Researcher: The target is 7-alpha-hydroxysteroid dehydrogenase.

Target sequence: MITQSLLSLTDKTALVTGGAAGIGKASALILAQAGANVMIADLNLEAAEHTAEEIKKLTGRNIEYVACNILQDDQLVNAVNKTIETFGQIHILVNNAGGGRWP

Starting minibinder: MSKEENKELYPPPFGGKPEEAVKILKGNKKVRPNVEPRAPGITKKEYKKIVKKYKKKFKKVRKSKKLSKDEKILAIAKLILEQAAEVLNSN

Structure prediction before any mutation:
Amino acid sequence: MITQSLLSLTDKTALVTGGAAGIGKASALILAQAGANVMIADLNLEAAEHTAEEIKKLTGRNIEYVACNILQDDQLVNAVNKTIETFGQIHILVNNAGGGRWP
Amino acid sequence: MSKEENKELYPPPFGGKPEEAVKILKGNKKVRPNVEPRAPGITKKEYKKIVKKYKKKFKKVRKSKKLSKDEKILAIAKLILEQAAEVLNSN
Repeated sequence: MITQSLLSLTDKTALVTGGAAGIGKASALILAQAGANVMIADLNLEAAEHTAEEIKKLTGRNIEYVACNILQDDQLVNAVNKTIETFGQIHILVNNAGGGRWP
Repeated sequence: MSKEENKELYPPPFGGKPEEAVKILKGNKKVRPNVEPRAPGITKKEYKKIVKKYKKKFKKVRKSKKLSKDEKILAIAKLILEQAAEVLNSN
């Protein structure tokens, strides 16, 4: 269900780093509510799984997860490749992980 | 100046180059969180106009003394959606 005045993102795919909590989780949820497929990438795999399951239940959208330490290039490559394998394409990158210095 | 060649104007992160997406996700020096939508039909000029508009909106939320932490989280998430949708739904 789309509750925003703006927009449908039906058939779009977002990859959200740091997506298991905080702004990342809120972003994943609102993007899914707009119709997007979402890959939640997070260092904490268990939290990513929990958040993905919660958002899938709330929205009915395709929400998946992958472990990813953004400080390691091979894990970023893996997260991108997994997203493409799962959903076909990436339209939206949400670059949130590593933002512990939020002003 | 629109491109009429059916060429992707801004390379999509998935345009066969996962390393391009990796570069964006490493983030470099931009304030996080940030959003990088990719739409094959948007001109560079239109994209920059949208980015500049939302940069101001993110800054206003970030600097607000009226919003609680939780209200800022929700406001930022809404701006992420709005920016992405504006780019992806441009002609």

Modeller: All structures and binding outcomes here are computed, not measured.

Researcher: Would swapping the starting binder for its K26R, K78R mutant improve our hit?

Modeller: No, it is predicted to be a lateral change. Both positions stay positively charged: binder R26 keeps the salt bridge to target D73, and R78 still rests against target I30.

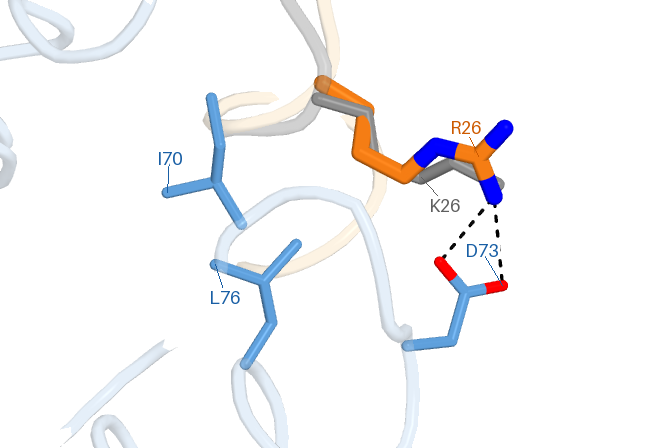
Binder K26R beside target I70, D73 and L76, with the old side chain gray, the new one orange and target residues blue. Throughout, dashed lines are the polar contacts of just the one model drawn; only those that persist from model to model count as bonds in the text.

Researcher: Is I24V with R32M favourable or unfavourable for binding?

Modeller: Neither; the prediction is neutral. The smaller valine still meets target L93 but loses a backbone hydrogen bond to N95. Methionine trades arginine's contacts with target N95 and A97 for packing against W102, which may compensate.

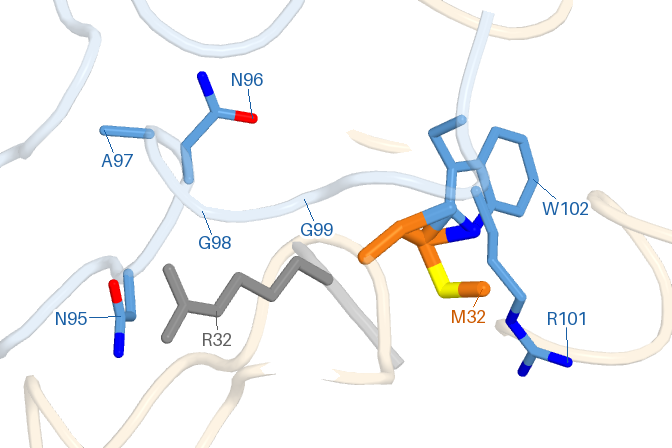
Binder R32M near target N95, A97 and W102.

Researcher: How does the A77I, K78M mutant stack up against the running best?

Modeller: Roughly level, as modelled. In the binder's third helix, isoleucine reaches target I30 as well as A26, and methionine keeps lysine's contact with I30. Neighbouring residues lose contacts with target I23 and L31, perhaps cancelling any gain.

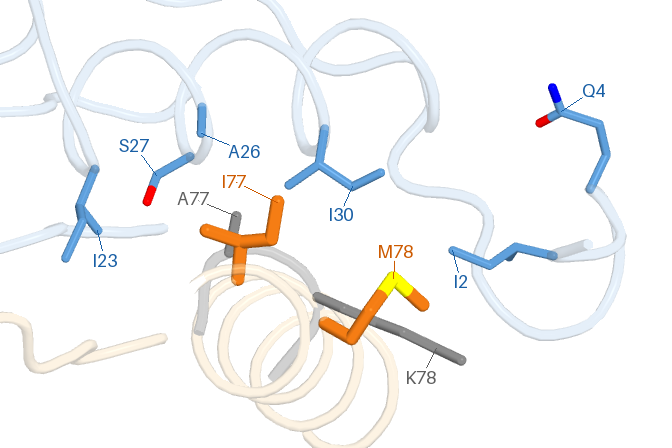
Binder A77I and K78M near target I23, A26 and I30.

Researcher: With L25T and A84N, does the binder become less sticky?

Modeller: Yes, it is predicted to be far less sticky. L25, in the binder's first helix, touches target T17, L76 and L93; threonine reaches only L76. Asparagine puts a polar amide against hydrophobic target I92. Either could weaken the nonpolar packing.

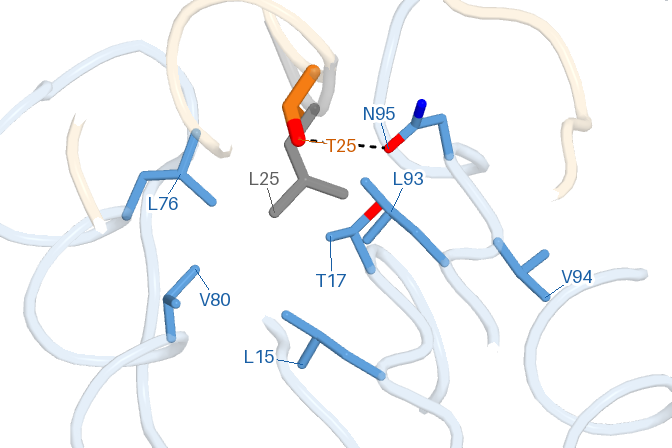
Binder L25T near target T17, L76 and L93.

Researcher: Does L25R with R32M do anything to binding at all?

Modeller: Yes, it weakens predicted binding. Binder R25 gains a salt bridge to target D73 but leaves T17 and L93, while binder M32 has no lasting contact. R32M is tolerated alongside I24V, so suspicion falls on losing the leucine.

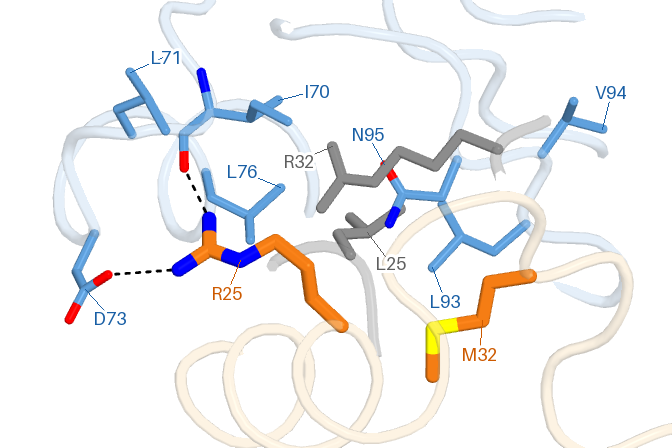
Binder L25R and R32M with target I70, D73, L76 and L93.

Researcher: True or false: the K17N, E36S mutant would outperform the running best.

Modeller: True, it is predicted to, and it replaces the starting binder as the running best. Binder position 17 stays off the target, and strand position 36 keeps its backbone pairing with target L93. Elsewhere, binder F14 and G15 gain backbone hydrogen bonds to target Q89, and binder V22 meets target V80. The benefit seems indirect and cannot be assigned to either mutation.

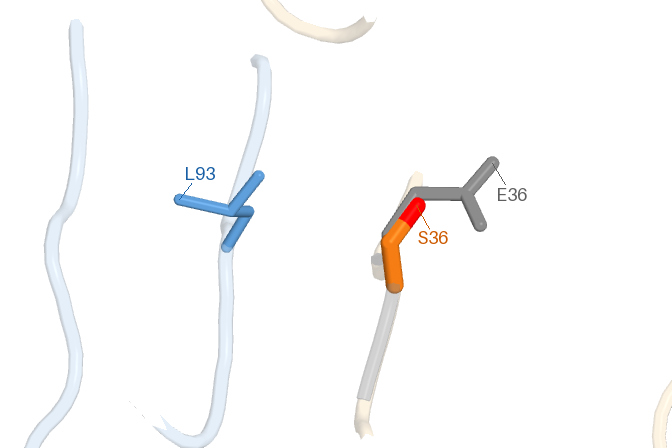
Binder E36S beside target L93.

Researcher: Would adding A21I and R62L improve our hit?

Modeller: No, a large setback is predicted. Isoleucine meets target V80 and L93, as alanine does, while leucine removes a positive charge near target R101. However, binder F14 loses its hydrogen bonds to target Q89 and I90. Extra bulk at binder position 21 may displace that neighbouring loop.

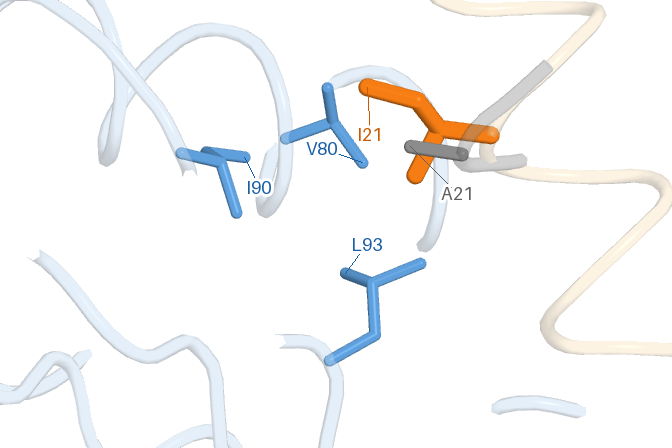
Binder A21I near target V80, I90 and L93.

Researcher: Is E46K with L74E favourable or unfavourable?

Modeller: Favourable in the predictions, so both mutations join the running best. Neither helical position holds a target contact before or after. Binder L88 gains target L9 and K12, and binder R62 no longer sits near the like-charged target R101. That may help, though the contacts do not explain how the mutations bring it about.

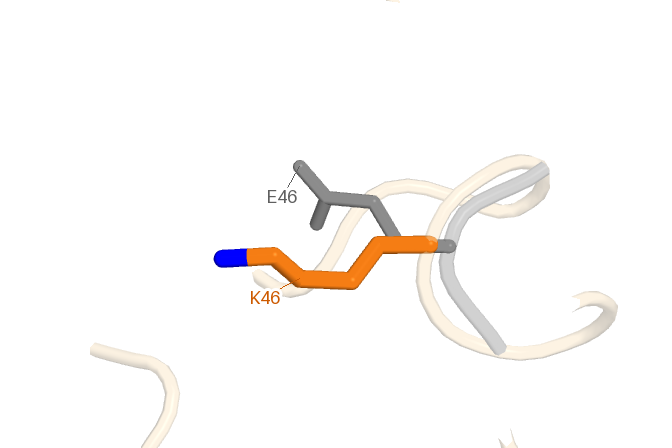
Binder E46K, with no target residue close enough to draw.

Researcher: How does V22Q with P33Q compare with the running best?

Modeller: Far behind it, as modelled. Binder Q22 loses target L76. Binder Q33 makes new hydrogen bonds to target N96 and W102 but gives up proline's contact with I23. Those bonds apparently cannot repay lost hydrophobic packing or loop rigidity.

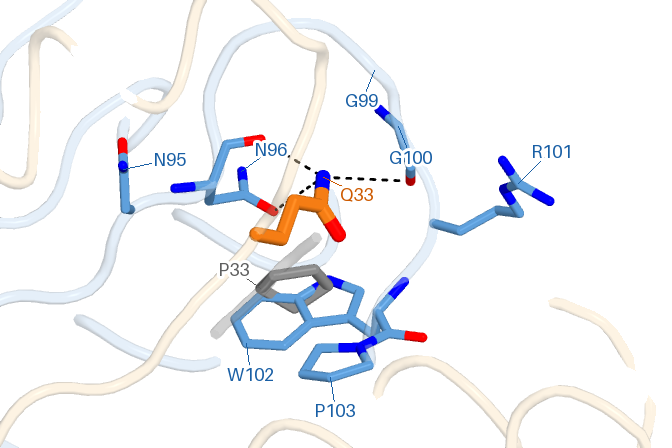
Binder P33Q near target N95, N96 and W102.

Researcher: Do F14L and R32K make the binder less sticky?

Modeller: Yes, far less sticky by prediction. Leucine still touches target I90 but loses L93 and the backbone hydrogen bonds to Q89 and I90. Lysine, lacking arginine's branched hydrogen-bonding head, loses the bonds to target N95 and A97. Both loop positions lose grip, so either may be responsible.

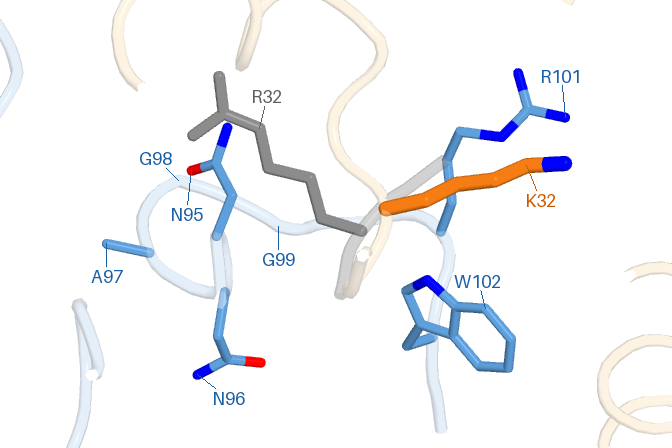
Binder R32K near target N95, A97 and R101.

Researcher: Do A21S and I76T affect binding at all?

Modeller: Yes, they greatly weaken computed binding. Serine keeps target V80 but loses L93, threonine stays against target I23, and binder P13 and F14 shed contacts. Both mutations bring hydroxyls to hydrophobic surfaces, where shedding water probably carries a cost.

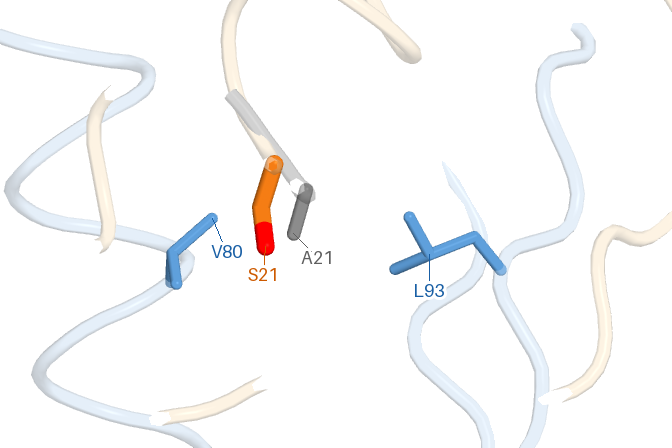
Binder A21S beside target V80 and L93.

Researcher: True or false: the P33D, R38K mutant would beat the running best.

Modeller: False, it is expected to underperform badly. Aspartate loses proline's contacts with target I23 and N96, whereas lysine preserves the backbone pairing with target H91. As with P33Q, losing proline is a plausible cause, though neither mutant isolates it.

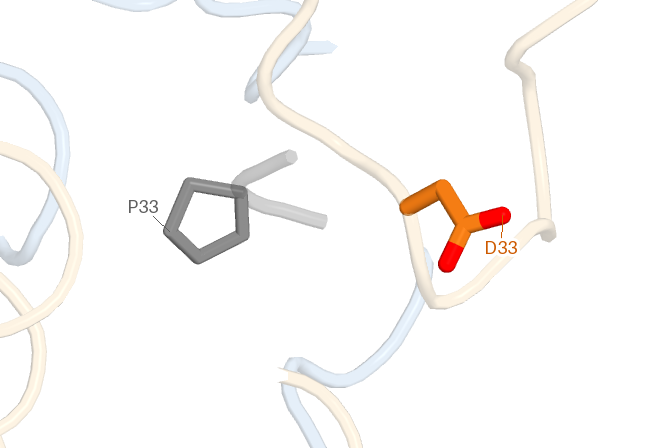
Binder P33D, with the old binder laid onto the new pose and no target residue close enough to draw.

Researcher: Would switching to the F14H, I76F mutant improve our hit?

Modeller: No, it is a predicted setback. Histidine's ring preserves packing with target I90 and L93, but the surrounding binder loop loses its hold on target Q89. The new phenylalanine adds target W102 and P103, apparently without making up the difference.

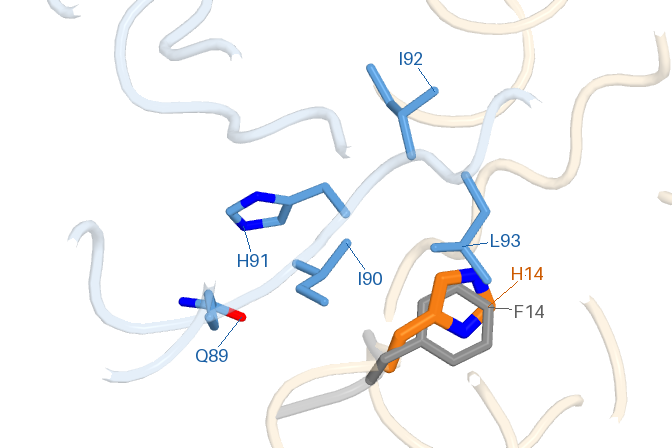
Binder F14H near target Q89, I90 and L93.

Researcher: Is R62N with E82M favourable or unfavourable?

Modeller: Unfavourable, by prediction. Asparagine only grazes target W102 and P103, and methionine, like glutamate, hardly reaches target L7. Binder L88 loses target L9 and K12, but the mutated residues' own contacts explain little.

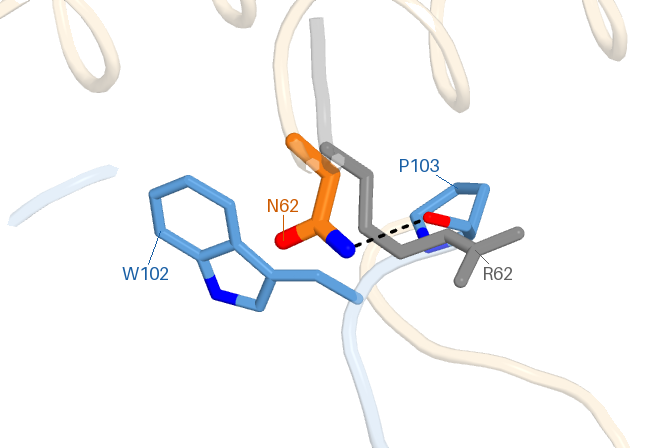
Binder R62N near target W102 and P103.

Researcher: Where does F14M with E82R stand against the running best?

Modeller: Behind it in predicted binding. Arginine settles against target L7, and methionine touches target I90, H91 and L93, but the backbone hydrogen bonds from binder position 14 disappear. A flexible chain may position this loop less well than a phenyl ring.

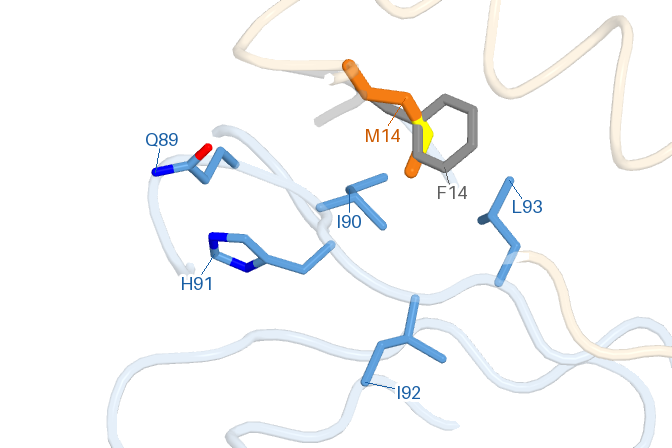
Binder F14M near target I90, H91 and L93.

Researcher: Is the binder less sticky with P13V and R38Q?

Modeller: Yes, less sticky, as modelled. Glutamine keeps the backbone pairing with target H91, but valine loses proline's contacts with target Q89 and H91. Binder F14 and G15 also lose hydrogen bonds, suggesting that proline shapes their loop.

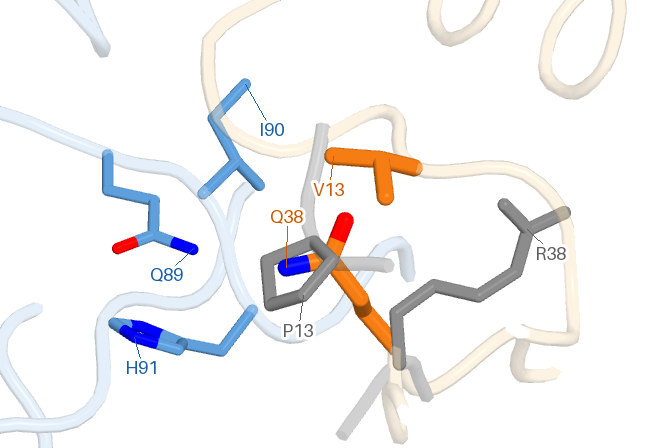
Binder R38Q and P13V near target Q89, I90 and H91.

Researcher: Does V31G with R32Y change binding at all?

Modeller: Yes, it is predicted to weaken it. Tyrosine lies against target W102 and forfeits arginine's hydrogen bonds to target N95 and A97. Glycine only brushes target G99 and may loosen the binder loop.

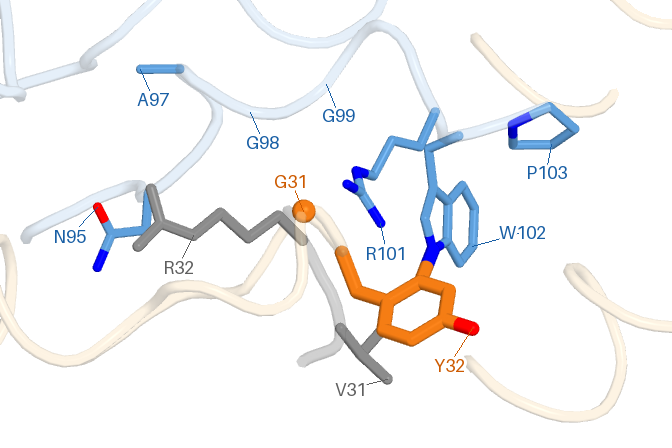
Binder R32Y and V31G near target N95, A97, G99 and W102.

Researcher: True or false: the L25E, I76Y mutant would outperform the running best.

Modeller: False, it is predicted to fall far short. Glutamate hydrogen-bonds to target T17 but loses L93, while tyrosine keeps target I23 and adds W102. Placing a charge in leucine's largely nonpolar site is probably costly, in line with the other polar replacements there.

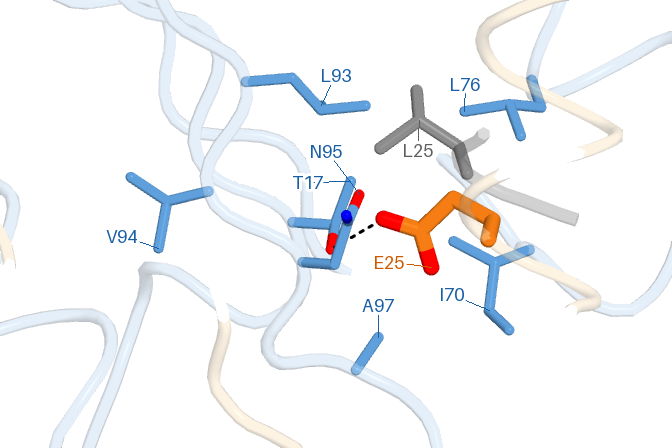
Binder L25E near target T17, L76 and L93.

Researcher: Which design is best overall?

Modeller: The one carrying K17N, E36S, E46K and L74E. Its predicted binding is far better than the starting binder's, and its interface is modelled with confidence.

Final sequence: MSKEENKELYPPPFGGNPEEAVKILKGNKKVRPNVSPRAPGITKKKYKKIVKKYKKKFKKVRKSKKLSKDEKIEAIAKLILEQAAEVLNSN

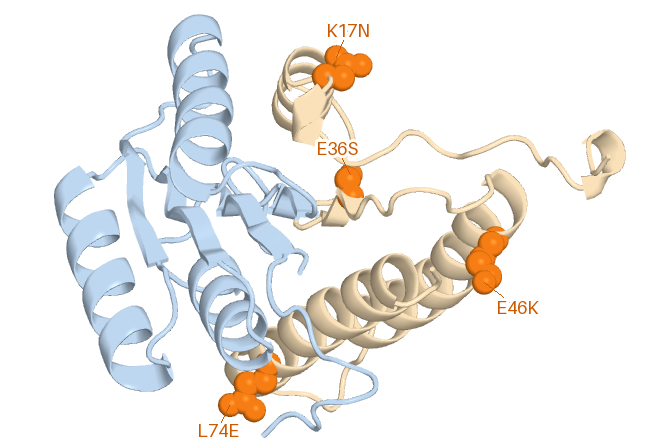
The whole final complex, with the target pale blue, the binder pale orange and side chains that differ from the start as orange spheres.

Researcher: What does this target want from a binder?

Modeller: The predictions favour backbone pairing flanked by hydrophobic packing. Binder N34, S36 and R38 pair with target N95, L93 and H91. In the binder's first helix, a small A21 and nonpolar V22 and L25 cover the target patch around L76, V80 and L93, while lysine or arginine at 26 pairs with target D73. In the third helix, binder I76, L81, A84 and L88 supply nonpolar surface for target I23, I30 and I92.

In the binder's loops, the predictions favour proline at 13 and 33 and phenylalanine at 14. Arginine at 32 suits target N95 and A97, although methionine is tolerated in one early mutant.

They disfavour polar or charged replacements in the hydrophobic patches, extra bulk at binder position 21, and new contacts that cost the loop its bonds to target Q89 and I90. The predicted gains come from positions whose side chains make no lasting target contact. Because every mutant carries paired mutations, each single-position preference remains an inference.